Reading a minibinder interface on a DUF6794 domain-containing protein

Target, a DUF6794 domain-containing protein from an unclassified Variovorax (possibly one domain of it): MTPPTTLEEAVSKARTLVSADDKDALRTLSLAEAGWRLHMTLGHQLRGEFGLWTAGAEALFNDINAKMPHRLAVDGDTASAALIDALWHDARSRA
Starting binder, a 64-residue minibinder: QSFYEIIDEYVKHPNFQKYFEEGYFFFSFREDNGGSEKVYVKDKKGKTITFEEFIELIKEVIKQ

Predicted structure:
Amino acid sequence: MTPPTTLEEAVSKARTLVSADDKDALRTLSLAEAGWRLHMTLGHQLRGEFGLWTAGAEALFNDINAKMPHRLAVDGDTASAALIDALWHDARSRA
Amino acid sequence: QSFYEIIDEYVKHPNFQKYFEEGYFFFSFREDNGGSEKVYVKDKKGKTITFEEFIELIKEVIKQ
């Protein structure tokens, strides 16, 4: 999949990667519980699919940092955690 | 009691949940080759904190 360069693009593409179980987790669990549960599954998938450990991810990191002042994307781990945060908010805003 | 068991308990605590939503901690994950996996906790500036530092902060958070 083509790596996203904006937060909005990343959330949109990440929706196609979220399983039914993960979507349910994002809608029903607290962010702390969802973040903990999903860091090994969805987080791992996001790091791979979006190339979050590659130099190509820098544009996305910059956009995350501009739009999510409560999070900081400085590497593949923190970026995927920030994206799960964004997905959690997105899932609840659509409910 | 392992680090993982402690986190399993704390993510259910309302004070921890609020703190986490405000961005005070990230769960971060590093894949080691061969299946050895380590979870890190990072503060709101992305700096890795020790398990001992994390526990001290949680104790203060859940007292409230």

The binder sits on target helices that contribute Leu31, Ala32, Glu33, Gly35, Trp36, His39, Arg47, Asp77, Thr78 and Ala81, and on loops that contribute Ser30, Met40, Trp53, His70, Arg71, Leu72, Val74 and Asp75. This surface mixes greasy patches, a large exposed tryptophan, and charges of both signs.

In the starting model, the binder's helix 1 places Tyr4, Ile7, Asp8 and Val11 around the target's Trp36. Helix 2 sets Phe20 against target Leu31 and Ala32. Strand 1 lays Phe26, Phe27, Ser28 and Phe29 across the site, and on strand 2 Lys42 forms a salt bridge with target Asp75.

Structures and binding changes alike are computed predictions, and no measurement has confirmed them. Each variant below is compared with the reference, meaning the best design so far; a replacement is carried forward only when the variant becomes the new reference.

What happens when a hydroxyl is added to a helix 2 ring, with p.Phe20Tyr?
Result: Predicted affinity is essentially unchanged, and the reference stays as it is. Phe20 rests on target Leu31 and Ala32, while its backbone hydrogen-bonds to target Arg71. Tyr20 keeps all of these contacts. The likely reason for the small effect is that the aromatic ring, common to both residues, does most of the work here.

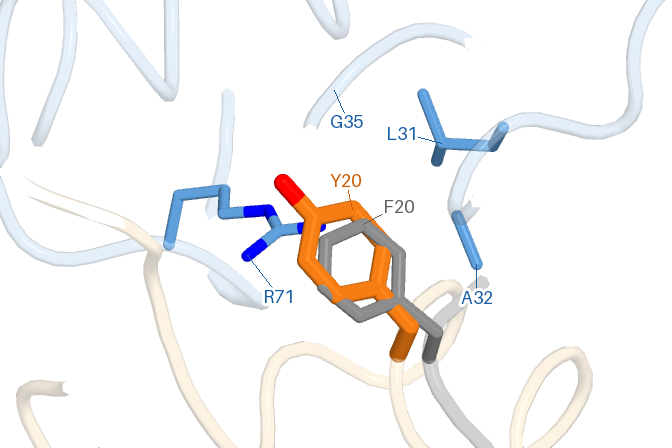
p.Phe20Tyr with target Leu31, Ala32, Gly35 and Arg71; the old side chain is gray, the new one orange and the target blue. In every panel, a dashed line is a polar contact in that particular model; the text follows the consensus of the predictions, so the two can differ.

What does a loop position near target Leu72 gain or lose with p.Lys45Met?
Result: No real change in affinity is predicted, so Lys45 stays. The lysine only grazes target Leu72, whereas Met45 lies properly against it. One greasy contact at this loop seems to add little, perhaps because it is a single small patch.

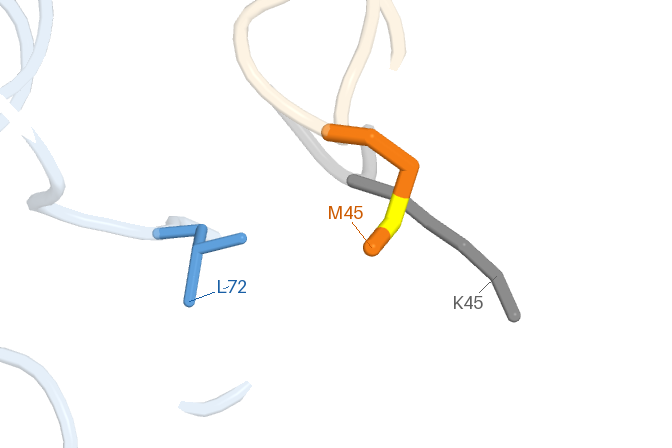
p.Lys45Met beside target Leu72.

On strand 1, Phe29 touches target His39, Met40 and Arg47. How does a smaller, more polar ring do there, with p.Phe29His?
Result: Predicted affinity is higher, and His29 joins the reference. It keeps the contacts with target His39 and Met40. Side-chain contact with Arg47 gives way to a hydrogen bond from the binder's own backbone, and neighboring Ser28 now hydrogen-bonds to Arg47 as well. Binder Glu37 loses its contact with Met40. A plausible reading is that a polar aromatic suits a site where greasy and charged groups meet.

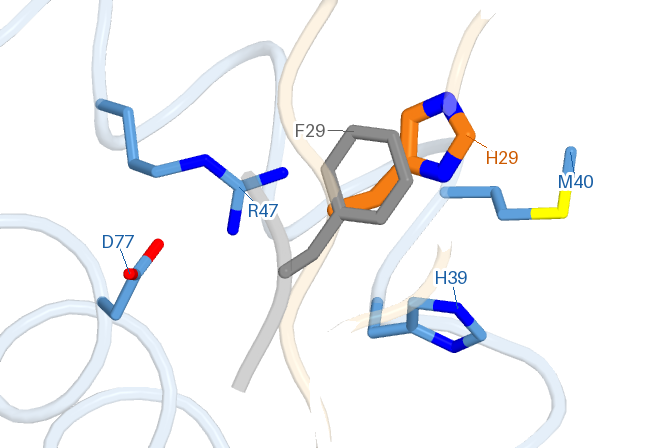
p.Phe29His with target His39, Met40, Arg47 and Asp77.

Lys42, on strand 2, now reaches two target acids, Asp75 and Asp77. What if an aromatic takes its place, with p.Lys42Tyr?
Result: This replacement is expected to hurt, and Lys42 is retained. Both salt bridges disappear, and Tyr42 rests on target Thr78 instead. Binder Lys12 also loses its contact with Glu33, and Ser28 its hydrogen bond to Arg47. The probable cause is the loss of a positive charge facing two negative ones.

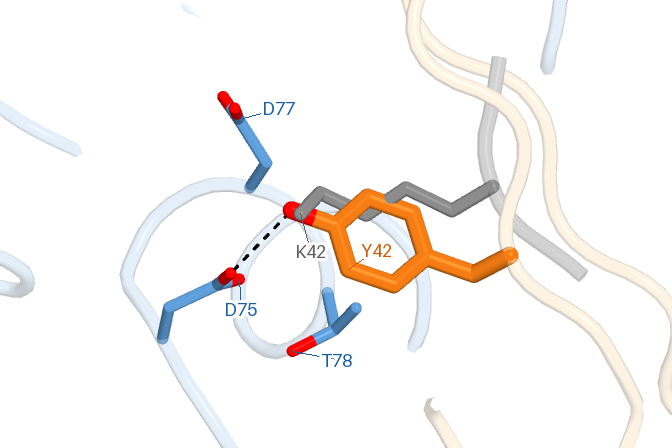
p.Lys42Tyr with target Asp75, Asp77 and Thr78.

Does the charge at strand 1 position 31 matter, as tested by p.Glu31Leu?
Result: The variant is predicted to bind about as well as the reference, and Glu31 remains. In the starting model this glutamate hydrogen-bonds to target His44, but in the current reference it has no lasting target contact, and neither does Leu31. With nothing held before or after, a flat outcome is unsurprising.

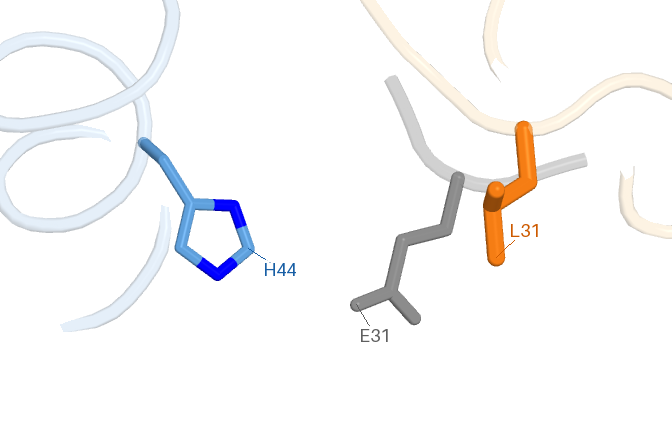
p.Glu31Leu near target His44.

Val11 of helix 1 nestles against target Ala32, Glu33 and Trp36. Is there room for a full aromatic ring, with p.Val11Phe?
Result: Predicted affinity is much lower, and Val11 stays. The model no longer settles on a trustworthy arrangement for the complex, so there are no new contacts to interpret. Phenylalanine is considerably bulkier than valine, and crowding against the target is a reasonable suspicion.

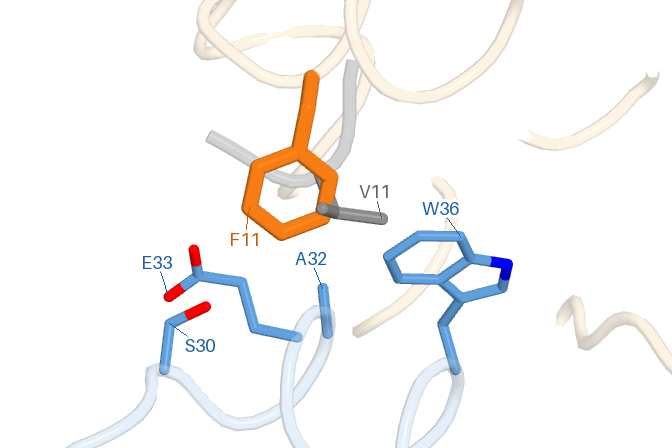
p.Val11Phe with target Ser30, Ala32, Glu33 and Trp36.

What follows from changing two loop residues together, p.Phe25His + p.Lys45Arg?
Result: The pair is expected to hurt badly, and neither replacement is kept. In the reference, the backbone of Phe25 hydrogen-bonds to target Arg71, and Lys45 makes only slight contact with Leu72. The variant gives no dependable placement on the target. Since the two changes arrive together, the contacts cannot say which is responsible.

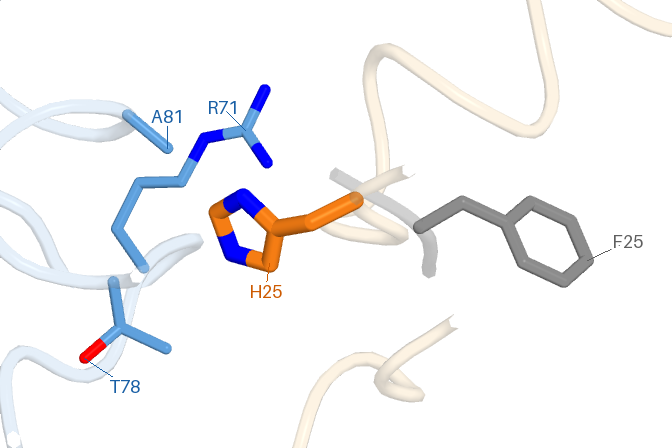
p.Phe25His with target Arg71, Thr78 and Ala81.

Phe26, on strand 1, sits on target Thr78 and Ala81. What does a hydroxyl do on this ring, with p.Phe26Tyr?
Result: Predicted affinity is higher, and Tyr26 enters the reference. The old contacts survive, and the new side chain also touches target Arg71 and hydrogen-bonds to the backbone of Leu72. The gain probably comes from adding a polar contact without giving up the aromatic one.

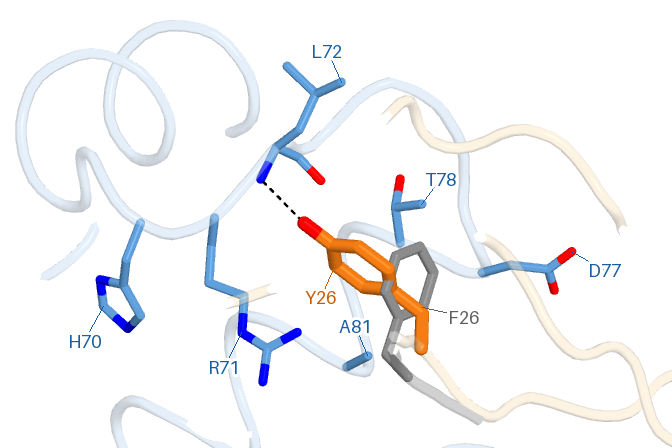
p.Phe26Tyr with target His70, Arg71, Leu72, Asp77, Thr78 and Ala81.

With His29 now in the reference, would an acid facing target Arg47 do better, as in p.His29Glu?
Result: Predicted affinity is lower, and His29 stays. Glu29 does form a salt bridge with Arg47 and a hydrogen bond to target His44. However, binder Arg30 loses its salt bridge with target Asp77, Ser28 its hydrogen bond to Arg47, and Phe25 its backbone bond to Arg71. One attractive pairing apparently does not repay those losses.

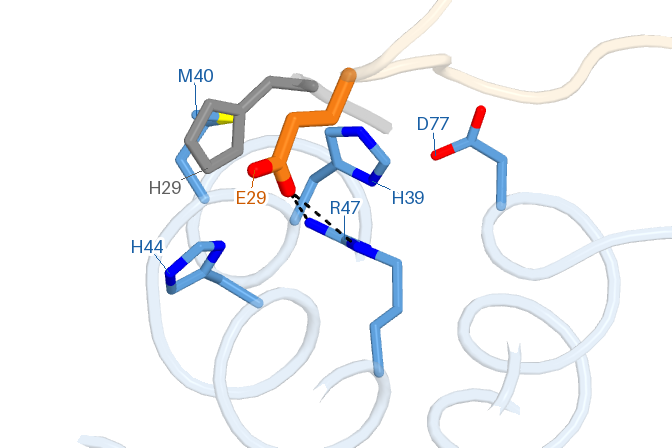
p.His29Glu with target His39, Met40, His44, Arg47 and Asp77.

Does the same acid fare differently alongside a helix 2 tyrosine, in p.Phe20Tyr + p.His29Glu?
Result: This pair is also expected to hurt, and the reference is unchanged. Tyr20 keeps the contacts of Phe20 and adds target Gly35, while Glu29 again pairs with Arg47 and the same three neighboring contacts are lost. The model also places Glu29 close to Asp77, a like charge. Because p.His29Glu alone is already predicted to be worse, it is the likelier source of the harm.

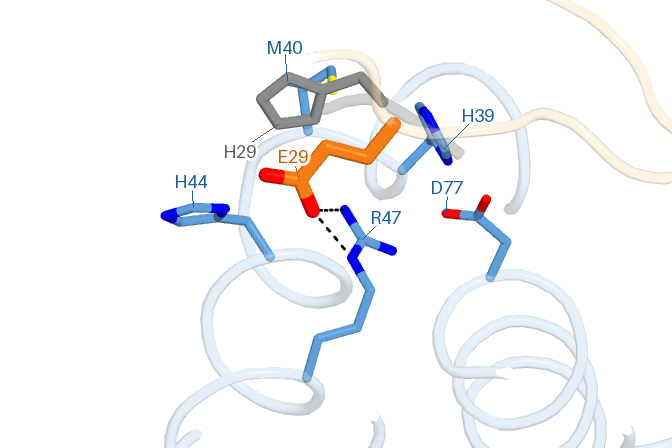
p.His29Glu, from the paired variant, with target His39, Met40, His44, Arg47 and Asp77.

Arg30 touches target Trp53 and forms a salt bridge with Asp77. What remains when it is cut back, with p.Arg30Ser?
Result: Predicted affinity is lower, and Arg30 is kept. Ser30 holds no lasting contact with the target, and the hydrogen bonds to Arg47 from Ser28 and from the backbone of His29 vanish too. Serine is short and uncharged, so it presumably cannot replace either the reach or the charge of arginine.

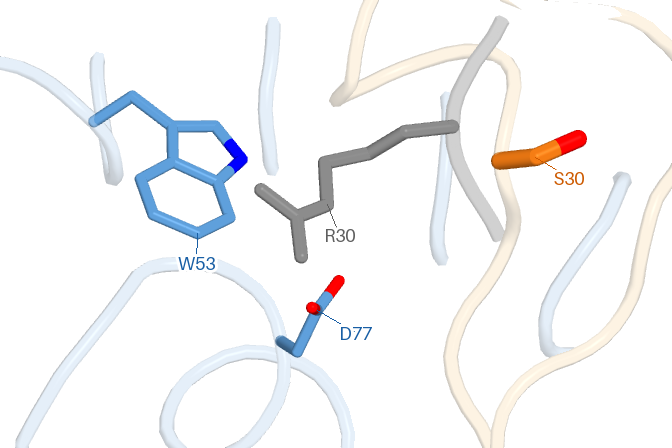
p.Arg30Ser with target Trp53 and Asp77.

How does the interface respond to a polar residue on helix 1 and a ring on strand 2, p.Ile7Thr + p.Lys42Phe?
Result: Predicted affinity is much lower, and both originals stay. Thr7 still touches target Trp36, as Ile7 does. Phe42 rests on Asp77 and Thr78 but gives up the salt bridges to Asp75 and Asp77. That loss echoes the earlier p.Lys42Tyr variant, though the pair does not show how much each change contributes.

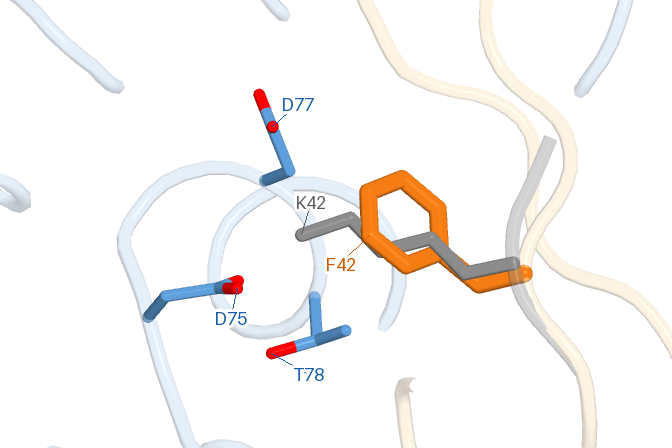
p.Lys42Phe with target Asp75, Asp77 and Thr78.

What of a slightly larger aliphatic on helix 1 together with a smaller residue on strand 1, p.Val11Ile + p.Ser28Ala?
Result: Predicted affinity is higher, and both replacements are carried forward. Ile11 touches the same target residues as Val11: Ala32, Glu33 and Trp36. Ala28 still meets Asp77 but loses the serine's hydrogen bonds to Arg47 and Asp77. Binder Lys12 gains a salt bridge with Glu33, while Phe16, Gln17 and Phe25 each lose a contact. The contacts do not clearly explain the gain, nor which replacement brings it.

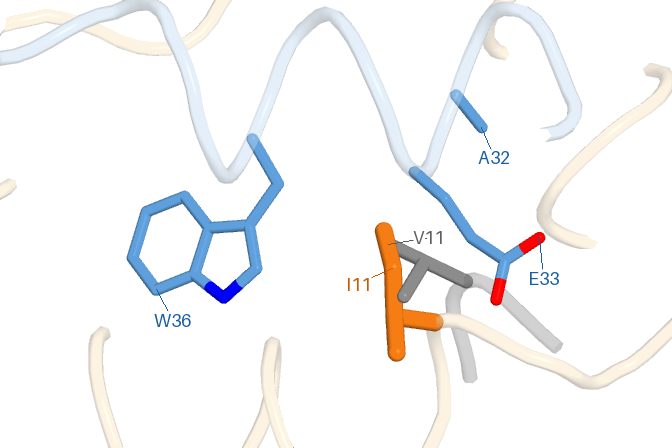
p.Val11Ile with target Ala32, Glu33 and Trp36.

Does Trp36 need an aromatic partner at helix 1 position 4, as tested by p.Tyr4Glu?
Result: Predicted affinity hardly moves, and Tyr4 stays in the reference. Glu4 still lies against target Trp36. The tryptophan has several other binder neighbors, which may be why this one is replaceable.

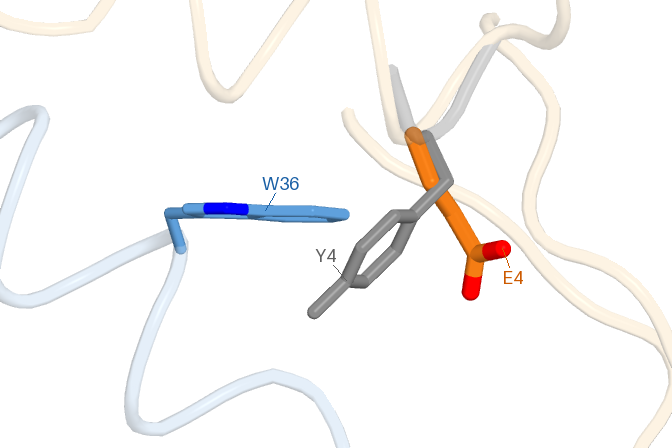
p.Tyr4Glu with target Trp36.

Now that positions 11, 26, 28 and 29 have all changed, does p.Phe20Tyr behave as it does in the starting design?
Result: Yes, it is again predicted to be roughly neutral, and Phe20 stays. Both residues touch target Leu31 and Ala32, and both keep the backbone hydrogen bond to Arg71. The shared ring is again the simplest explanation.

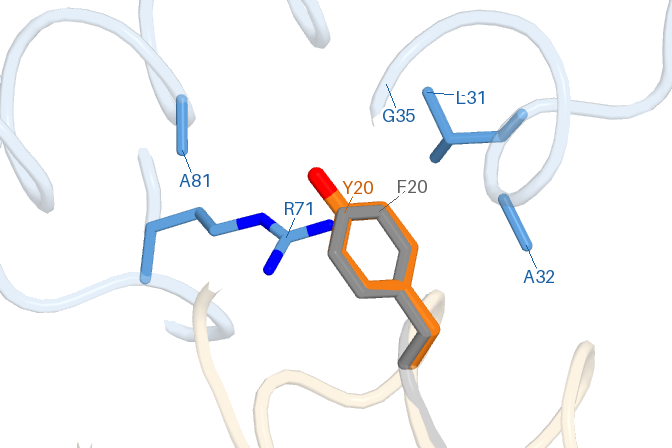
p.Phe20Tyr with target Leu31, Ala32, Gly35, Arg71 and Ala81.

What do two modest hydrophobic swaps do, p.Val39Ile + p.Phe51Leu?
Result: The pair is expected neither to help nor to hurt noticeably, and the reference stands. Val39 on strand 2 touches target Trp36, and Ile39 adds Met40. Position 51, on helix 3, has no lasting target contact with either residue. The extra touch on Met40 brings no visible benefit in this pair.

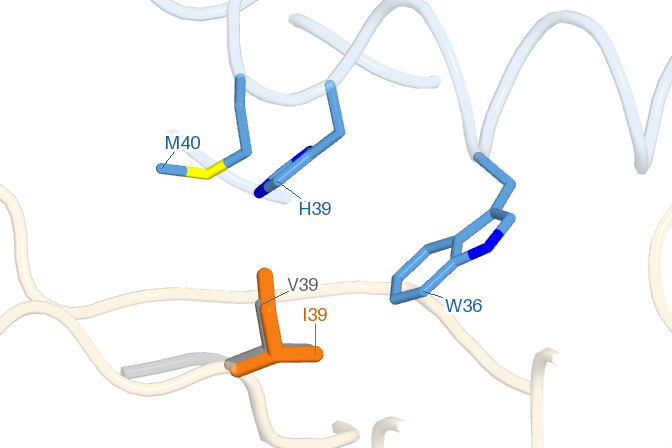
p.Val39Ile with target Trp36, His39 and Met40.

Can two buried-looking rings give way to polar groups, p.Phe20Asn + p.Phe27Arg?
Result: Predicted affinity is much lower, and both phenylalanines stay. In the reference, Phe20 covers target Leu31 and Ala32, and Phe27 covers Gly35, Trp36 and His39. The variant yields no reliable placement. Removing two greasy rings from a greasy area is a likely cause, but the two effects cannot be separated.

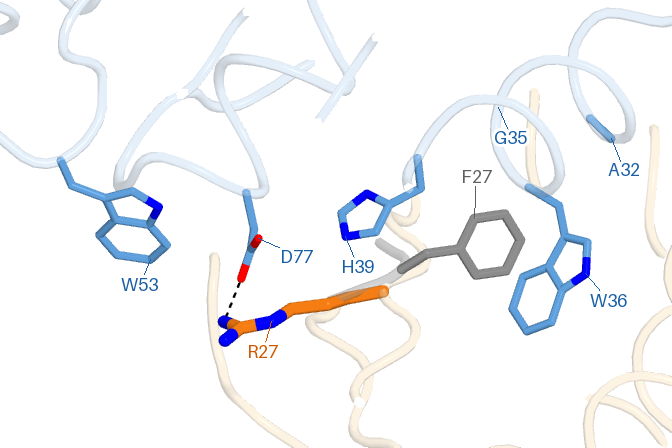
p.Phe27Arg with target Ala32, Gly35, Trp36, His39, Trp53 and Asp77.

Does helix 2 need its negative charge near target Leu31, as probed by p.Glu21Gln?
Result: Predicted affinity is about level with the reference, and Glu21 is kept. Gln21 still touches Leu31 and adds target Trp88. The two side chains are similar in size, and the charge appears to matter little beside an uncharged leucine.

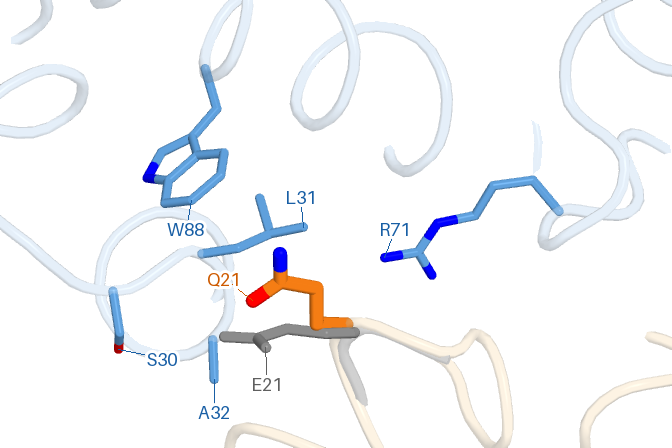
p.Glu21Gln with target Ser30, Leu31, Ala32, Arg71 and Trp88.

What if position 11 returns to valine while position 26 loses its ring, in p.Ile11Val + p.Tyr26Met?
Result: Predicted affinity is much lower, and Ile11 and Tyr26 stay. Val11 loses touch with target Trp36. Met26 keeps Thr78 and Ala81 but gives up Arg71 and the hydrogen bond to the backbone of Leu72. Methionine cannot supply the tyrosine's hydroxyl, which may be part of the cause, though the pair leaves the shares unknown.

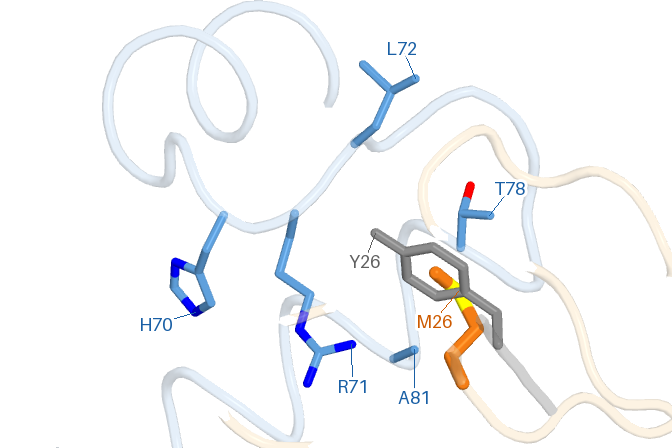
p.Tyr26Met with target His70, Arg71, Leu72, Thr78 and Ala81.

The best design overall therefore carries p.Val11Ile + p.Phe26Tyr + p.Ser28Ala + p.Phe29His, and its predicted affinity is far higher than that of the starting binder.
Final binder: QSFYEIIDEYIKHPNFQKYFEEGYFYFAHREDNGGSEKVYVKDKKGKTITFEEFIELIKEVIKQ

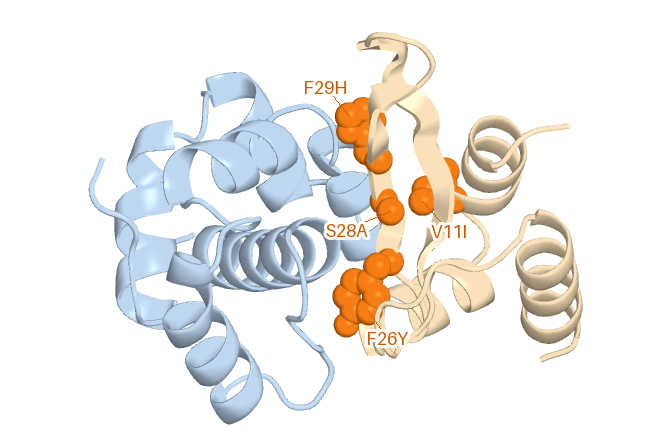
The whole final complex, with the target pale blue, the binder pale orange and the side chains that differ from the start shown as orange spheres.

What does this target want from a binder? The predictions favor a greasy helix 1 face around target Trp36, with a mid-sized aliphatic at position 11; phenylalanine there is predicted to be very harmful. Position 4 tolerates either tyrosine or glutamate. At position 20, phenylalanine and tyrosine serve equally well over Leu31 and Ala32. Polar residues at 20 and 27 look risky, though they are tried only together.

On strand 1, tyrosine is favored at position 26, where it combines ring contacts with a hydrogen bond to the backbone of Leu72. Histidine at 29 is predicted to beat both phenylalanine and glutamate. Alanine at 28 is acceptable alongside isoleucine at 11, but its own effect is unknown.

Positive charge suits the side near Asp75 and Asp77. Lysine at 42 is favored over tyrosine, and phenylalanine there appears only in a pair that fares badly. Arginine at 30 is favored over serine, although its contacts are not among those listed for the final model. The predictions advise against trading these charges for rings or short polar groups, and against placing an acid at 29, near Asp77. Positions 21 and 31 tolerate the single changes tried, as does 45 with methionine, so they offer freedom more than affinity.